Minibinder variants against the dioxygenase DAO

The target was the 2-oxoglutarate-dependent dioxygenase DAO from asterids. The site lay at the C-terminal end of the sequence used, on helical segments and the loops beside them, and the binder was a 71-residue minibinder. All structures and binding effects here were computed rather than measured, and would need confirming by experiment.

Target sequence: MAASGVPVIDMQDVAGLAEKLVRACEEWGCFRLINHGVSEKLMLEMKAVTRSFLDLPADIKLRNVSPLEGKGYTPPNRASPFFEGMSVYDMASPGAVDEFCDQLDASAHQRETLSRYSQALYDLAQYLGYKLVEGMGLKGDLFSDWPCQLKLNKYNYSPQSVGQTGAVMHSDPGFLTILQDDEIIGGLEAVNKITGELVPVDPMPGTLVINVGDMAKVWSNGRFCNVKHRVQCYEAKIRTSLALFVLGPRDTKVETRPELVDSEHPNLYVPIDFEEYRMLRTTTKAPTGGALELFRVRS

Starting binder: MTLGEELFDWIQKNMDKGDTKDFASLIKLLLLFADIEKNRDEAIAYLYYLAKNAPPVLADFARRQIKRIRS

Structure prediction before any mutation:
Amino acid sequence: MAASGVPVIDMQDVAGLAEKLVRACEEWGCFRLINHGVSEKLMLEMKAVTRSFLDLPADIKLRNVSPLEGKGYTPPNRASPFFEGMSVYDMASPGAVDEFCDQLDASAHQRETLSRYSQALYDLAQYLGYKLVEGMGLKGDLFSDWPCQLKLNKYNYSPQSVGQTGAVMHSDPGFLTILQDDEIIGGLEAVNKITGELVPVDPMPGTLVINVGDMAKVWSNGRFCNVKHRVQCYEAKIRTSLALFVLGPRDTKVETRPELVDSEHPNLYVPIDFEEYRMLRTTTKAPTGGALELFRVRS
Amino acid sequence: MTLGEELFDWIQKNMDKGDTKDFASLIKLLLLFADIEKNRDEAIAYLYYLAKNAPPVLADFARRQIKRIRS
Repeated sequence: MAASGVPVIDMQDVAGLAEKLVRACEEWGCFRLINHGVSEKLMLEMKAVTRSFLDLPADIKLRNVSPLEGKGYTPPNRASPFFEGMSVYDMASPGAVDEFCDQLDASAHQRETLSRYSQALYDLAQYLGYKLVEGMGLKGDLFSDWPCQLKLNKYNYSPQSVGQTGAVMHSDPGFLTILQDDEIIGGLEAVNKITGELVPVDPMPGTLVINVGDMAKVWSNGRFCNVKHRVQCYEAKIRTSLALFVLGPRDTKVETRPELVDSEHPNLYVPIDFEEYRMLRTTTKAPTGGALELFRVRS
Repeated sequence: MTLGEELFDWIQKNMDKGDTKDFASLIKLLLLFADIEKNRDEAIAYLYYLAKNAPPVLADFARRQIKRIRS
């Protein structure tokens, strides 16, 4: 049916691309990429590999452990009774994909597919970082050495789950999310920041969806929209998705670029340690970015 | 409500009042409350420090939290 209301950006239309990306981050915080350079064949292979991992017996899936606090295999629970997911963290570090595969006794095909997919998404994330720096009129690297988390998600929807929430309303705590959604099974909804309305982000095979997170709002001095979004169960079919989260630096703080601060645009945020921020999101139970208020410059 | 949730609720209700602008202290306290079982002694010590040294609204809140944690 018709495409969603979020912007669509053609990554091969290079004229003005950096400016288009920045505008999409500012106006929506959620947008679709087409011609993004990740092979559609690889995306489909990785989707199948994701299902094969998540269809494993629970005792094997529980071997997926992660250095990221409490992250690894997430079984269905009372808050998310249809959802289960696995995690590769830190996907950007050498050996992380192999360790994940060793945990699950992955076949050679599963390992090769995940390795190629992870590299392709990592390269796209780096490119998006460079384009955002360029489009903001800045210099330097953005995502160098930033941890990334790749999540493999399965929503086990049934007739009883139709109309229920698959993922509660939230903003992402990191900087940027690259989502490969299900090709058919929808449910992703993003808030239009001007109207406050939830807008469906319908499946579109071969495309990727970008969500802008809390750290991007800080980095951009409030210019970027840390989009609120949720997942609703529209129909009783299994929904599979893959998401790369570009998080925040391990040993430094996320801060507003000084070039974005002047007399008309005062600095809005003190620098933020990402791991502390992630913990504060949990402690405060503020899933839609309310914990950022703790870091607003006062006086 | 957990200790962290109550503190955040208090912050939201009081953040524009008087001398509650010491957000570094409030963030430290929230982080201590994030794992209160592990951080109990340090959290109590820090609450005593706030009760003695913070402006009246925060100092009073700190005294009430000490009683709650120790009960």

In the starting model, the binder's first helix set Phe8 against target Thr284, Ala286 and Leu294, and Ile11 against Leu294, while binder Glu5 formed a salt bridge with target Lys285. From the second helix, Phe23 met target Arg298, Ile27 met Leu294 and Phe295, and Leu30 met Leu280, Thr284 and Leu294. Binder Leu31 and Ala34 lay along the target helix bearing Glu276, Met279, Leu280 and Thr283. Each design was compared with the reference, meaning the best design up to that point, initially this one.

With asparagine in place of binder Leu30, the design was predicted to underperform the reference by a wide margin. The leucine had rested among target Leu280, Thr284 and Leu294, whereas the variant could not be placed reliably on the target. Asparagine is close to leucine in size, but its amide needs hydrogen-bond partners, which this largely nonpolar patch probably could not supply. The edit was dropped.

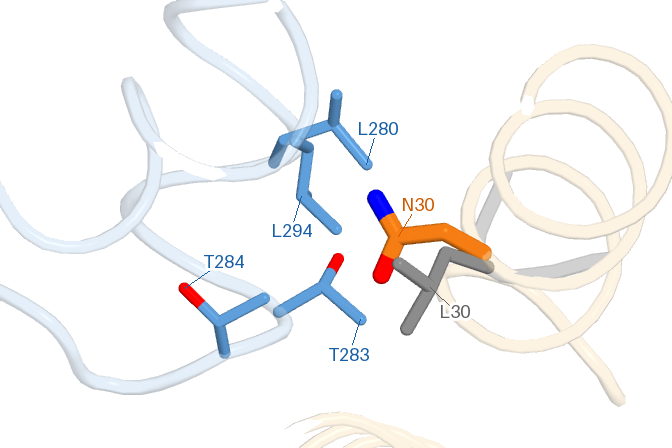
Asparagine (orange) in place of binder Leu30 (gray), with the variant laid onto the earlier pose and target Leu280, Thr283, Thr284 and Leu294 in blue. Here and below, any dashes link polar atoms that lie close in one sampled model; the discussion ignores those that don't recur across predictions.

Relative to the reference, tryptophan in place of binder Ile27 together with phenylalanine in place of Leu30 greatly weakened the predicted association. The original side chains sat about a helical turn apart, and both touched target Leu294. No dependable bound arrangement emerged for the aromatic pair. The larger rings may have crowded the interface, although neither edit could be blamed individually. The starting design remained the reference.

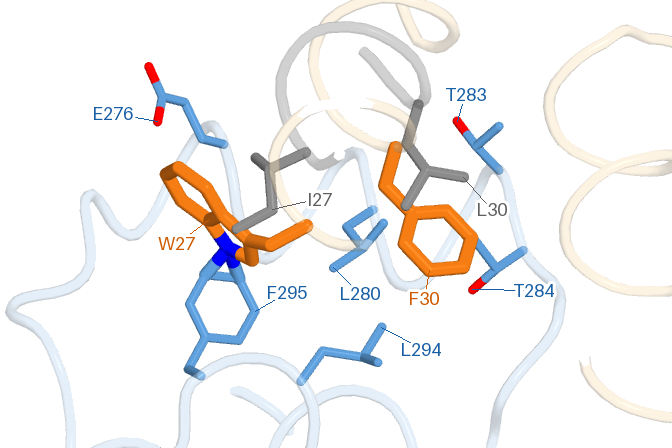
Tryptophan and phenylalanine in place of binder Ile27 and Leu30, with target Glu276, Leu280, Thr283, Thr284, Leu294 and Phe295.

For arginine in place of binder Ile27, combined with tyrosine in place of Phe33, the computed binding outcome was a large gain over the reference. Arg27 kept the isoleucine's contacts with target Leu294 and Phe295, reached Leu280, formed a salt bridge with Glu276 and hydrogen-bonded to the backbone of Leu294. Arginine plausibly suited this spot because its hydrocarbon stem could lie along nonpolar residues while its charged tip found polar partners. Further along the second helix, Phe33 had made no lasting contact, and Tyr33 only grazed target Thr283. The contacts pointed to arginine, but this design did not separate the edits. Both were carried into the new reference.

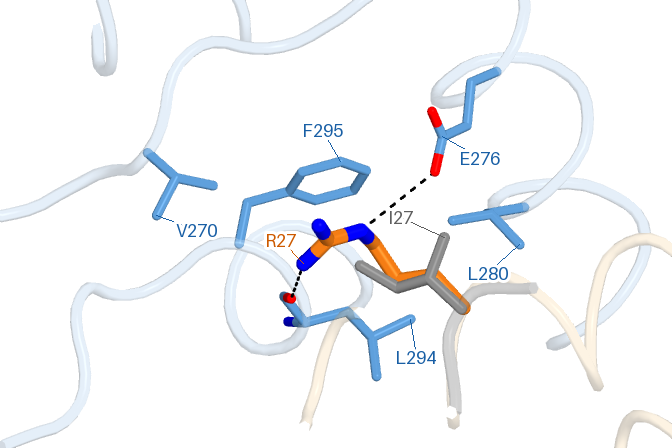
Arginine in place of binder Ile27, with target Val270, Glu276, Leu280, Leu294 and Phe295.

The next design put threonine in place of binder Phe8, which hurt predicted binding severely. The ring had spanned target Thr284, Ala286 and Leu294, while threonine reached only Thr284. Binder Leu30 also lost touch with target Leu294, as did binder Ala34 with target Thr283, and a regained salt bridge between binder Glu5 and target Lys285 did not compensate. The short side chain probably left too much of this surface uncovered. Phe8 stayed.

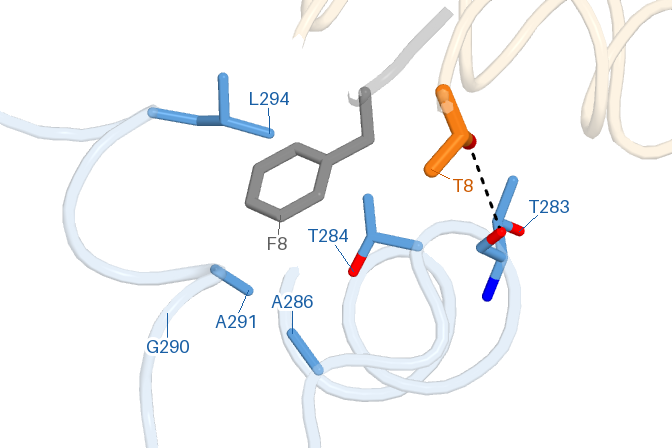
Threonine in place of binder Phe8, with target Thr283, Thr284, Ala286, Gly290, Ala291 and Leu294.

Phenylalanine in place of binder Ile11 gave what was expected to be a much better binder. Isoleucine had touched only target Leu294. The ring kept that contact and extended to Glu293, and binder Phe8, a turn away on the first helix, now also met target Gly290. A broader nonpolar side chain seemed to improve the fit of this helix against the target. This design became the reference.

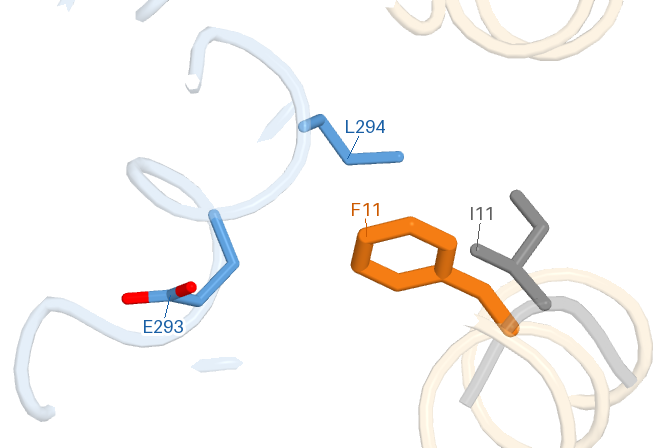
Phenylalanine in place of binder Ile11, with target Glu293 and Leu294.

After glutamine was put in place of binder Arg27, the design showed a large loss in predicted affinity, and its position on the target became uncertain. Glutamine can donate hydrogen bonds, but it is shorter and uncharged, so it could not reproduce the salt bridge to target Glu276 and probably covered less of Leu280, Leu294 and Phe295. Binder Tyr33 was still present, which supported the view that arginine mattered in its own right. Arg27 was retained.

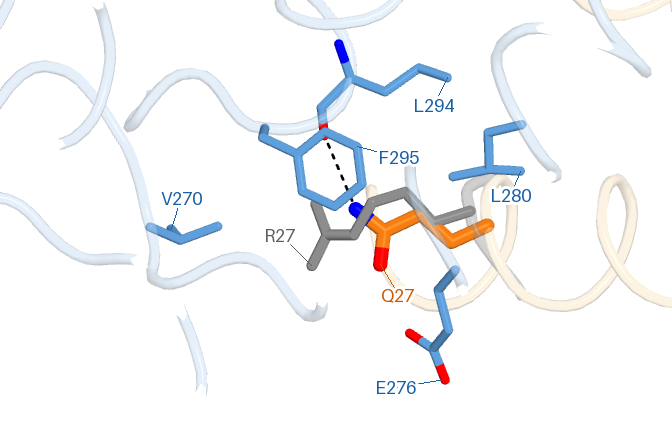
Glutamine in place of binder Arg27, with target Val270, Glu276, Leu280, Leu294 and Phe295.

With asparagine in place of Phe23, the binder was predicted to track the reference closely. In the reference, this ring near the start of the second helix lay against target Leu294 and Arg298. Asparagine kept those contacts and added a hydrogen bond to the backbone of target Glu293, which may have offset its smaller nonpolar surface. The edit was not carried forward.

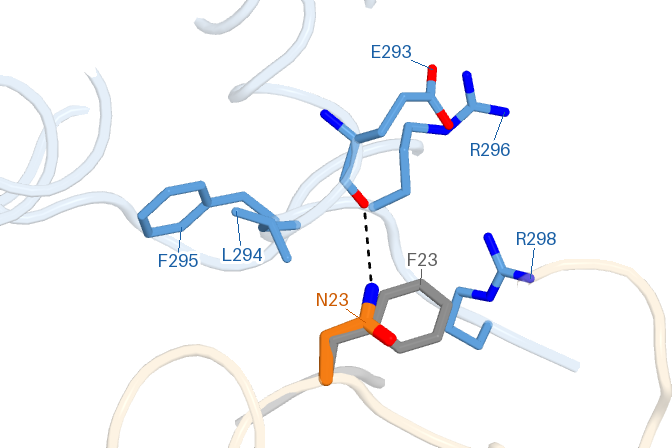
Asparagine in place of binder Phe23, with target Glu293, Leu294, Phe295, Arg296 and Arg298.

Relative to the reference, tryptophan in place of binder Asp22 left the modelled association about the same. Although next to Phe23 on the second helix, neither side chain made a sustained contact with the target, so the large ring presumably had nothing to bury itself against. Binder Leu30 lost its contact with target Leu294 at no evident cost. Asp22 was kept.

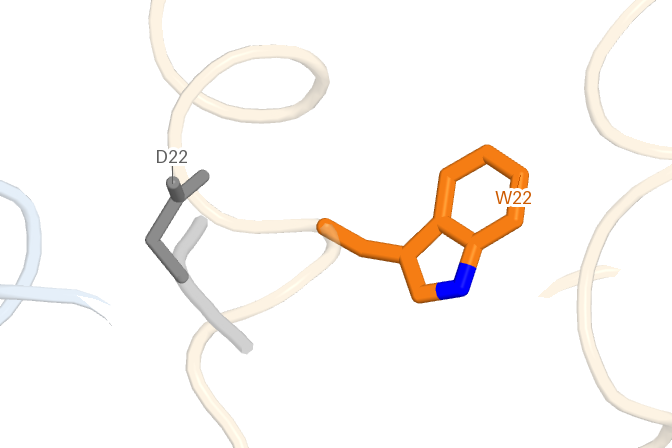
Tryptophan in place of binder Asp22, with the old binder laid onto the new pose and no target residue near enough to draw.

The predicted binding outcome for leucine in place of binder Gly18 was a gain over the reference. This glycine, in the loop between the first and second helices, had no regular contact with the target, and leucine only brushed target Arg298. The clearer changes were nearby: binder Met15 settled against target Glu293, and binder Thr20 gained a hydrogen bond to the backbone of target Arg296 and a backbone-to-backbone one with Arg298. Replacing a flexible glycine may have favored a loop shape that presented those neighbors better. The edit was adopted into the reference.

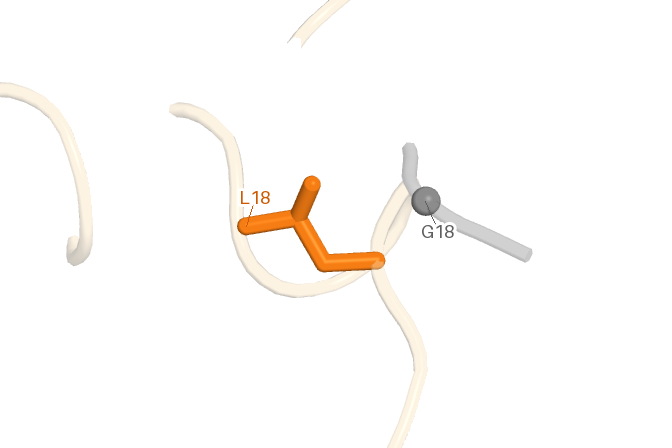
Leucine in place of binder Gly18, with no target residue near enough to draw.

Next came isoleucine in place of binder Leu30, which made little difference to computed binding. It preserved the leucine's contacts with target Leu280, Thr284 and Leu294 and added Thr283. Set beside the asparagine result, this suggested that the patch needed a nonpolar side chain of about this size and cared little where it branched. The reference kept Leu30.

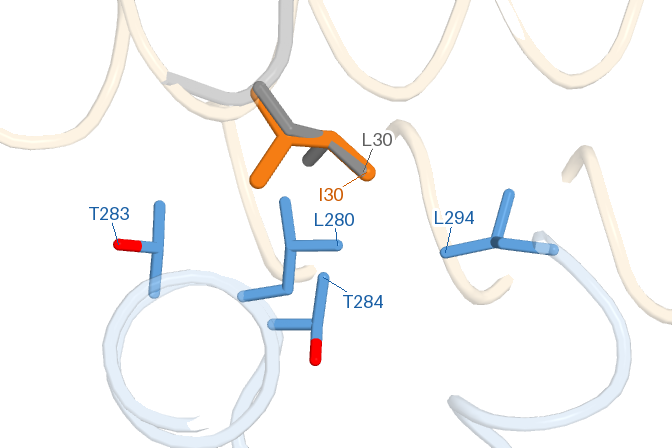
Isoleucine in place of binder Leu30, with target Leu280, Thr283, Thr284 and Leu294.

Glutamate in place of binder Phe8 was expected to make a worse binder. It still touched target Thr284 and Ala286 but gave up the ring's contacts with Gly290, Ala291 and Leu294. Binder Leu26 picked up target Leu294 as binder Leu30 lost it, and binder Ala34 parted from target Thr283. As with threonine, reduced coverage was a likely cause, here perhaps joined by the cost of partly burying a charge. The edit was set aside.

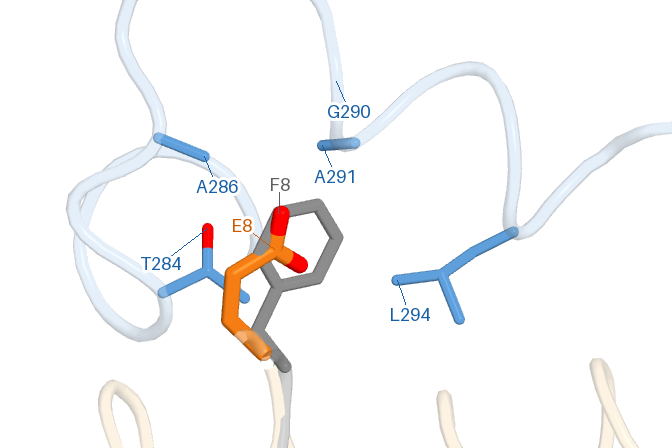
Glutamate in place of binder Phe8, with target Thr284, Ala286, Gly290, Ala291 and Leu294.

After lysine was put in place of binder Phe11 and isoleucine in place of Arg27, predicted affinity fell far below the reference. There was no trustworthy complex from which to read new contacts. The edits removed both the ring lying on target Glu293 and Leu294 and the arginine's polar links to target Glu276 and the Leu294 backbone. Since Ile27 had allowed a defined interface in the starting design, lysine may have added to the damage, but their shares could not be separated. Neither was kept.

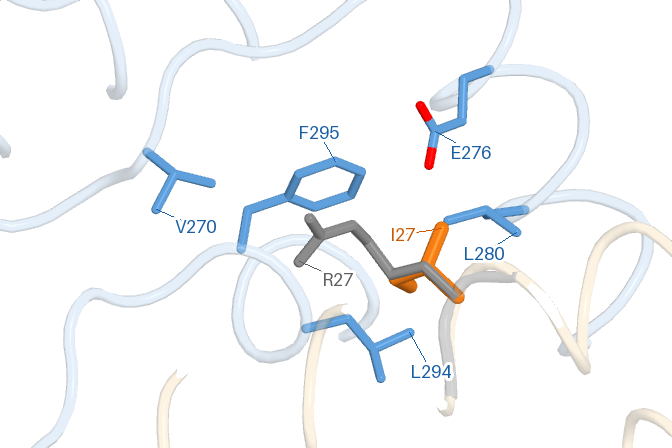
Isoleucine in place of binder Arg27, with the variant laid onto the earlier pose beside target Val270, Glu276, Leu280, Leu294 and Phe295.

With tyrosine in place of Phe8, the binder was predicted to stay about level with the reference. Tyrosine remained against target Thr284, Ala286 and Gly290 and hydrogen-bonded to the Gly290 backbone, while losing Ala291 and Leu294. Binder Leu26 again came into contact with target Leu294. Threonine and glutamate had also lost Leu294, so tyrosine's better showing probably reflected its ring, its hold on Gly290, or both. The reference was unchanged.

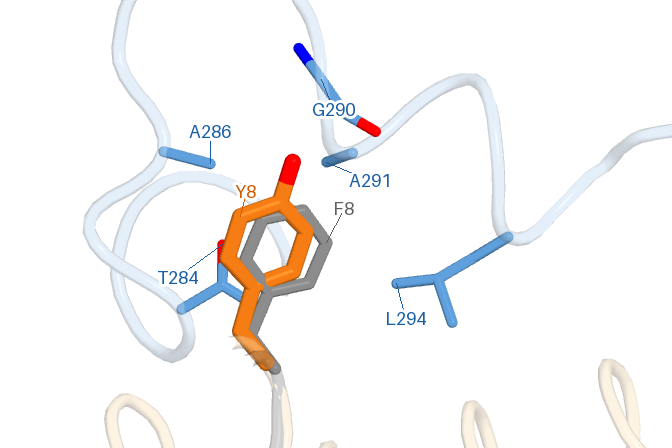
Tyrosine in place of binder Phe8, with target Thr284, Ala286, Gly290, Ala291 and Leu294.

Compared with the reference, tyrosine in place of binder Phe23 did not appreciably alter the predicted association. It kept the contacts with target Leu294, Arg296 and Arg298, reached Glu293 and formed a hydrogen bond with Arg298. Meanwhile binder Thr20 lost its hydrogen bond to the backbone of target Arg296, so the changes may have cancelled. Phe23 remained.

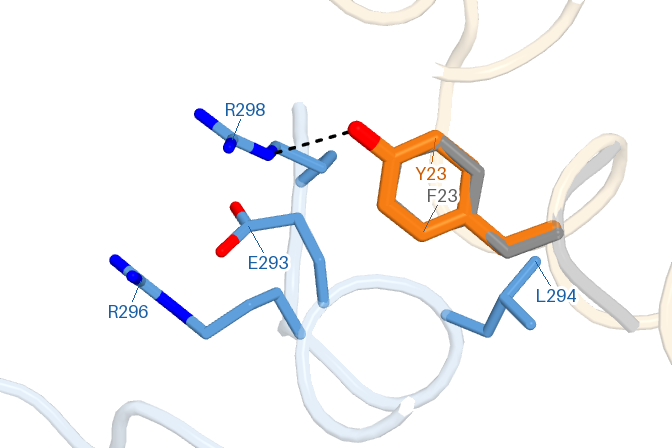
Tyrosine in place of binder Phe23, with target Glu293, Leu294, Arg296 and Arg298.

The best design overall carried phenylalanine in place of Ile11, leucine in place of Gly18, arginine in place of Ile27 and tyrosine in place of Phe33. It was predicted to bind far better than the start, and its interface was modelled with confidence.

Final binder: MTLGEELFDWFQKNMDKLDTKDFASLRKLLLLYADIEKNRDEAIAYLYYLAKNAPPVLADFARRQIKRIRS

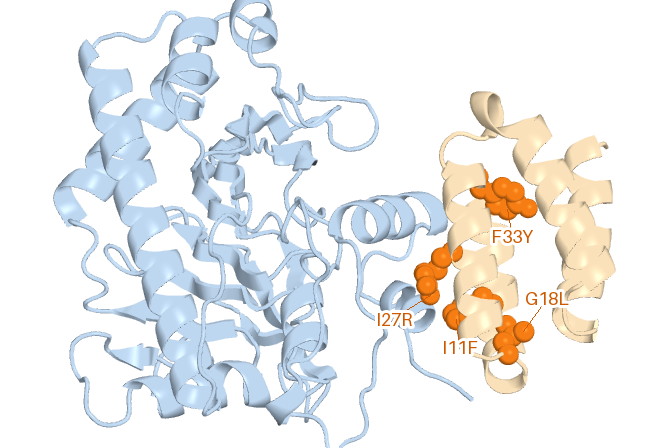
The whole final complex, with the target in pale blue, the binder in pale orange and the side chains that differ from the start as orange spheres.

The predictions favored a binder that surrounded target Leu294 with side chains from positions 8, 11, 27 and 30. That meant phenylalanine or tyrosine at 8, phenylalanine at 11, leucine or isoleucine at 30, and arginine at 27, where it combined nonpolar contact with a salt bridge to target Glu276. Leucine at binder position 18 was also favored, apparently by helping Met15 and Thr20 engage the end of the target chain. Binder Glu5, Leu31 and Ala34 contacted the target but were never varied. Position 23 accepted asparagine or tyrosine and position 22 accepted tryptophan, with no predicted benefit from the added hydrogen bonds or bulk. The predictions argued against short or acidic side chains at binder position 8, glutamine at 27 and asparagine at 30, as well as paired aromatics at 27 and 30 and the combination of lysine at 11 with isoleucine at 27.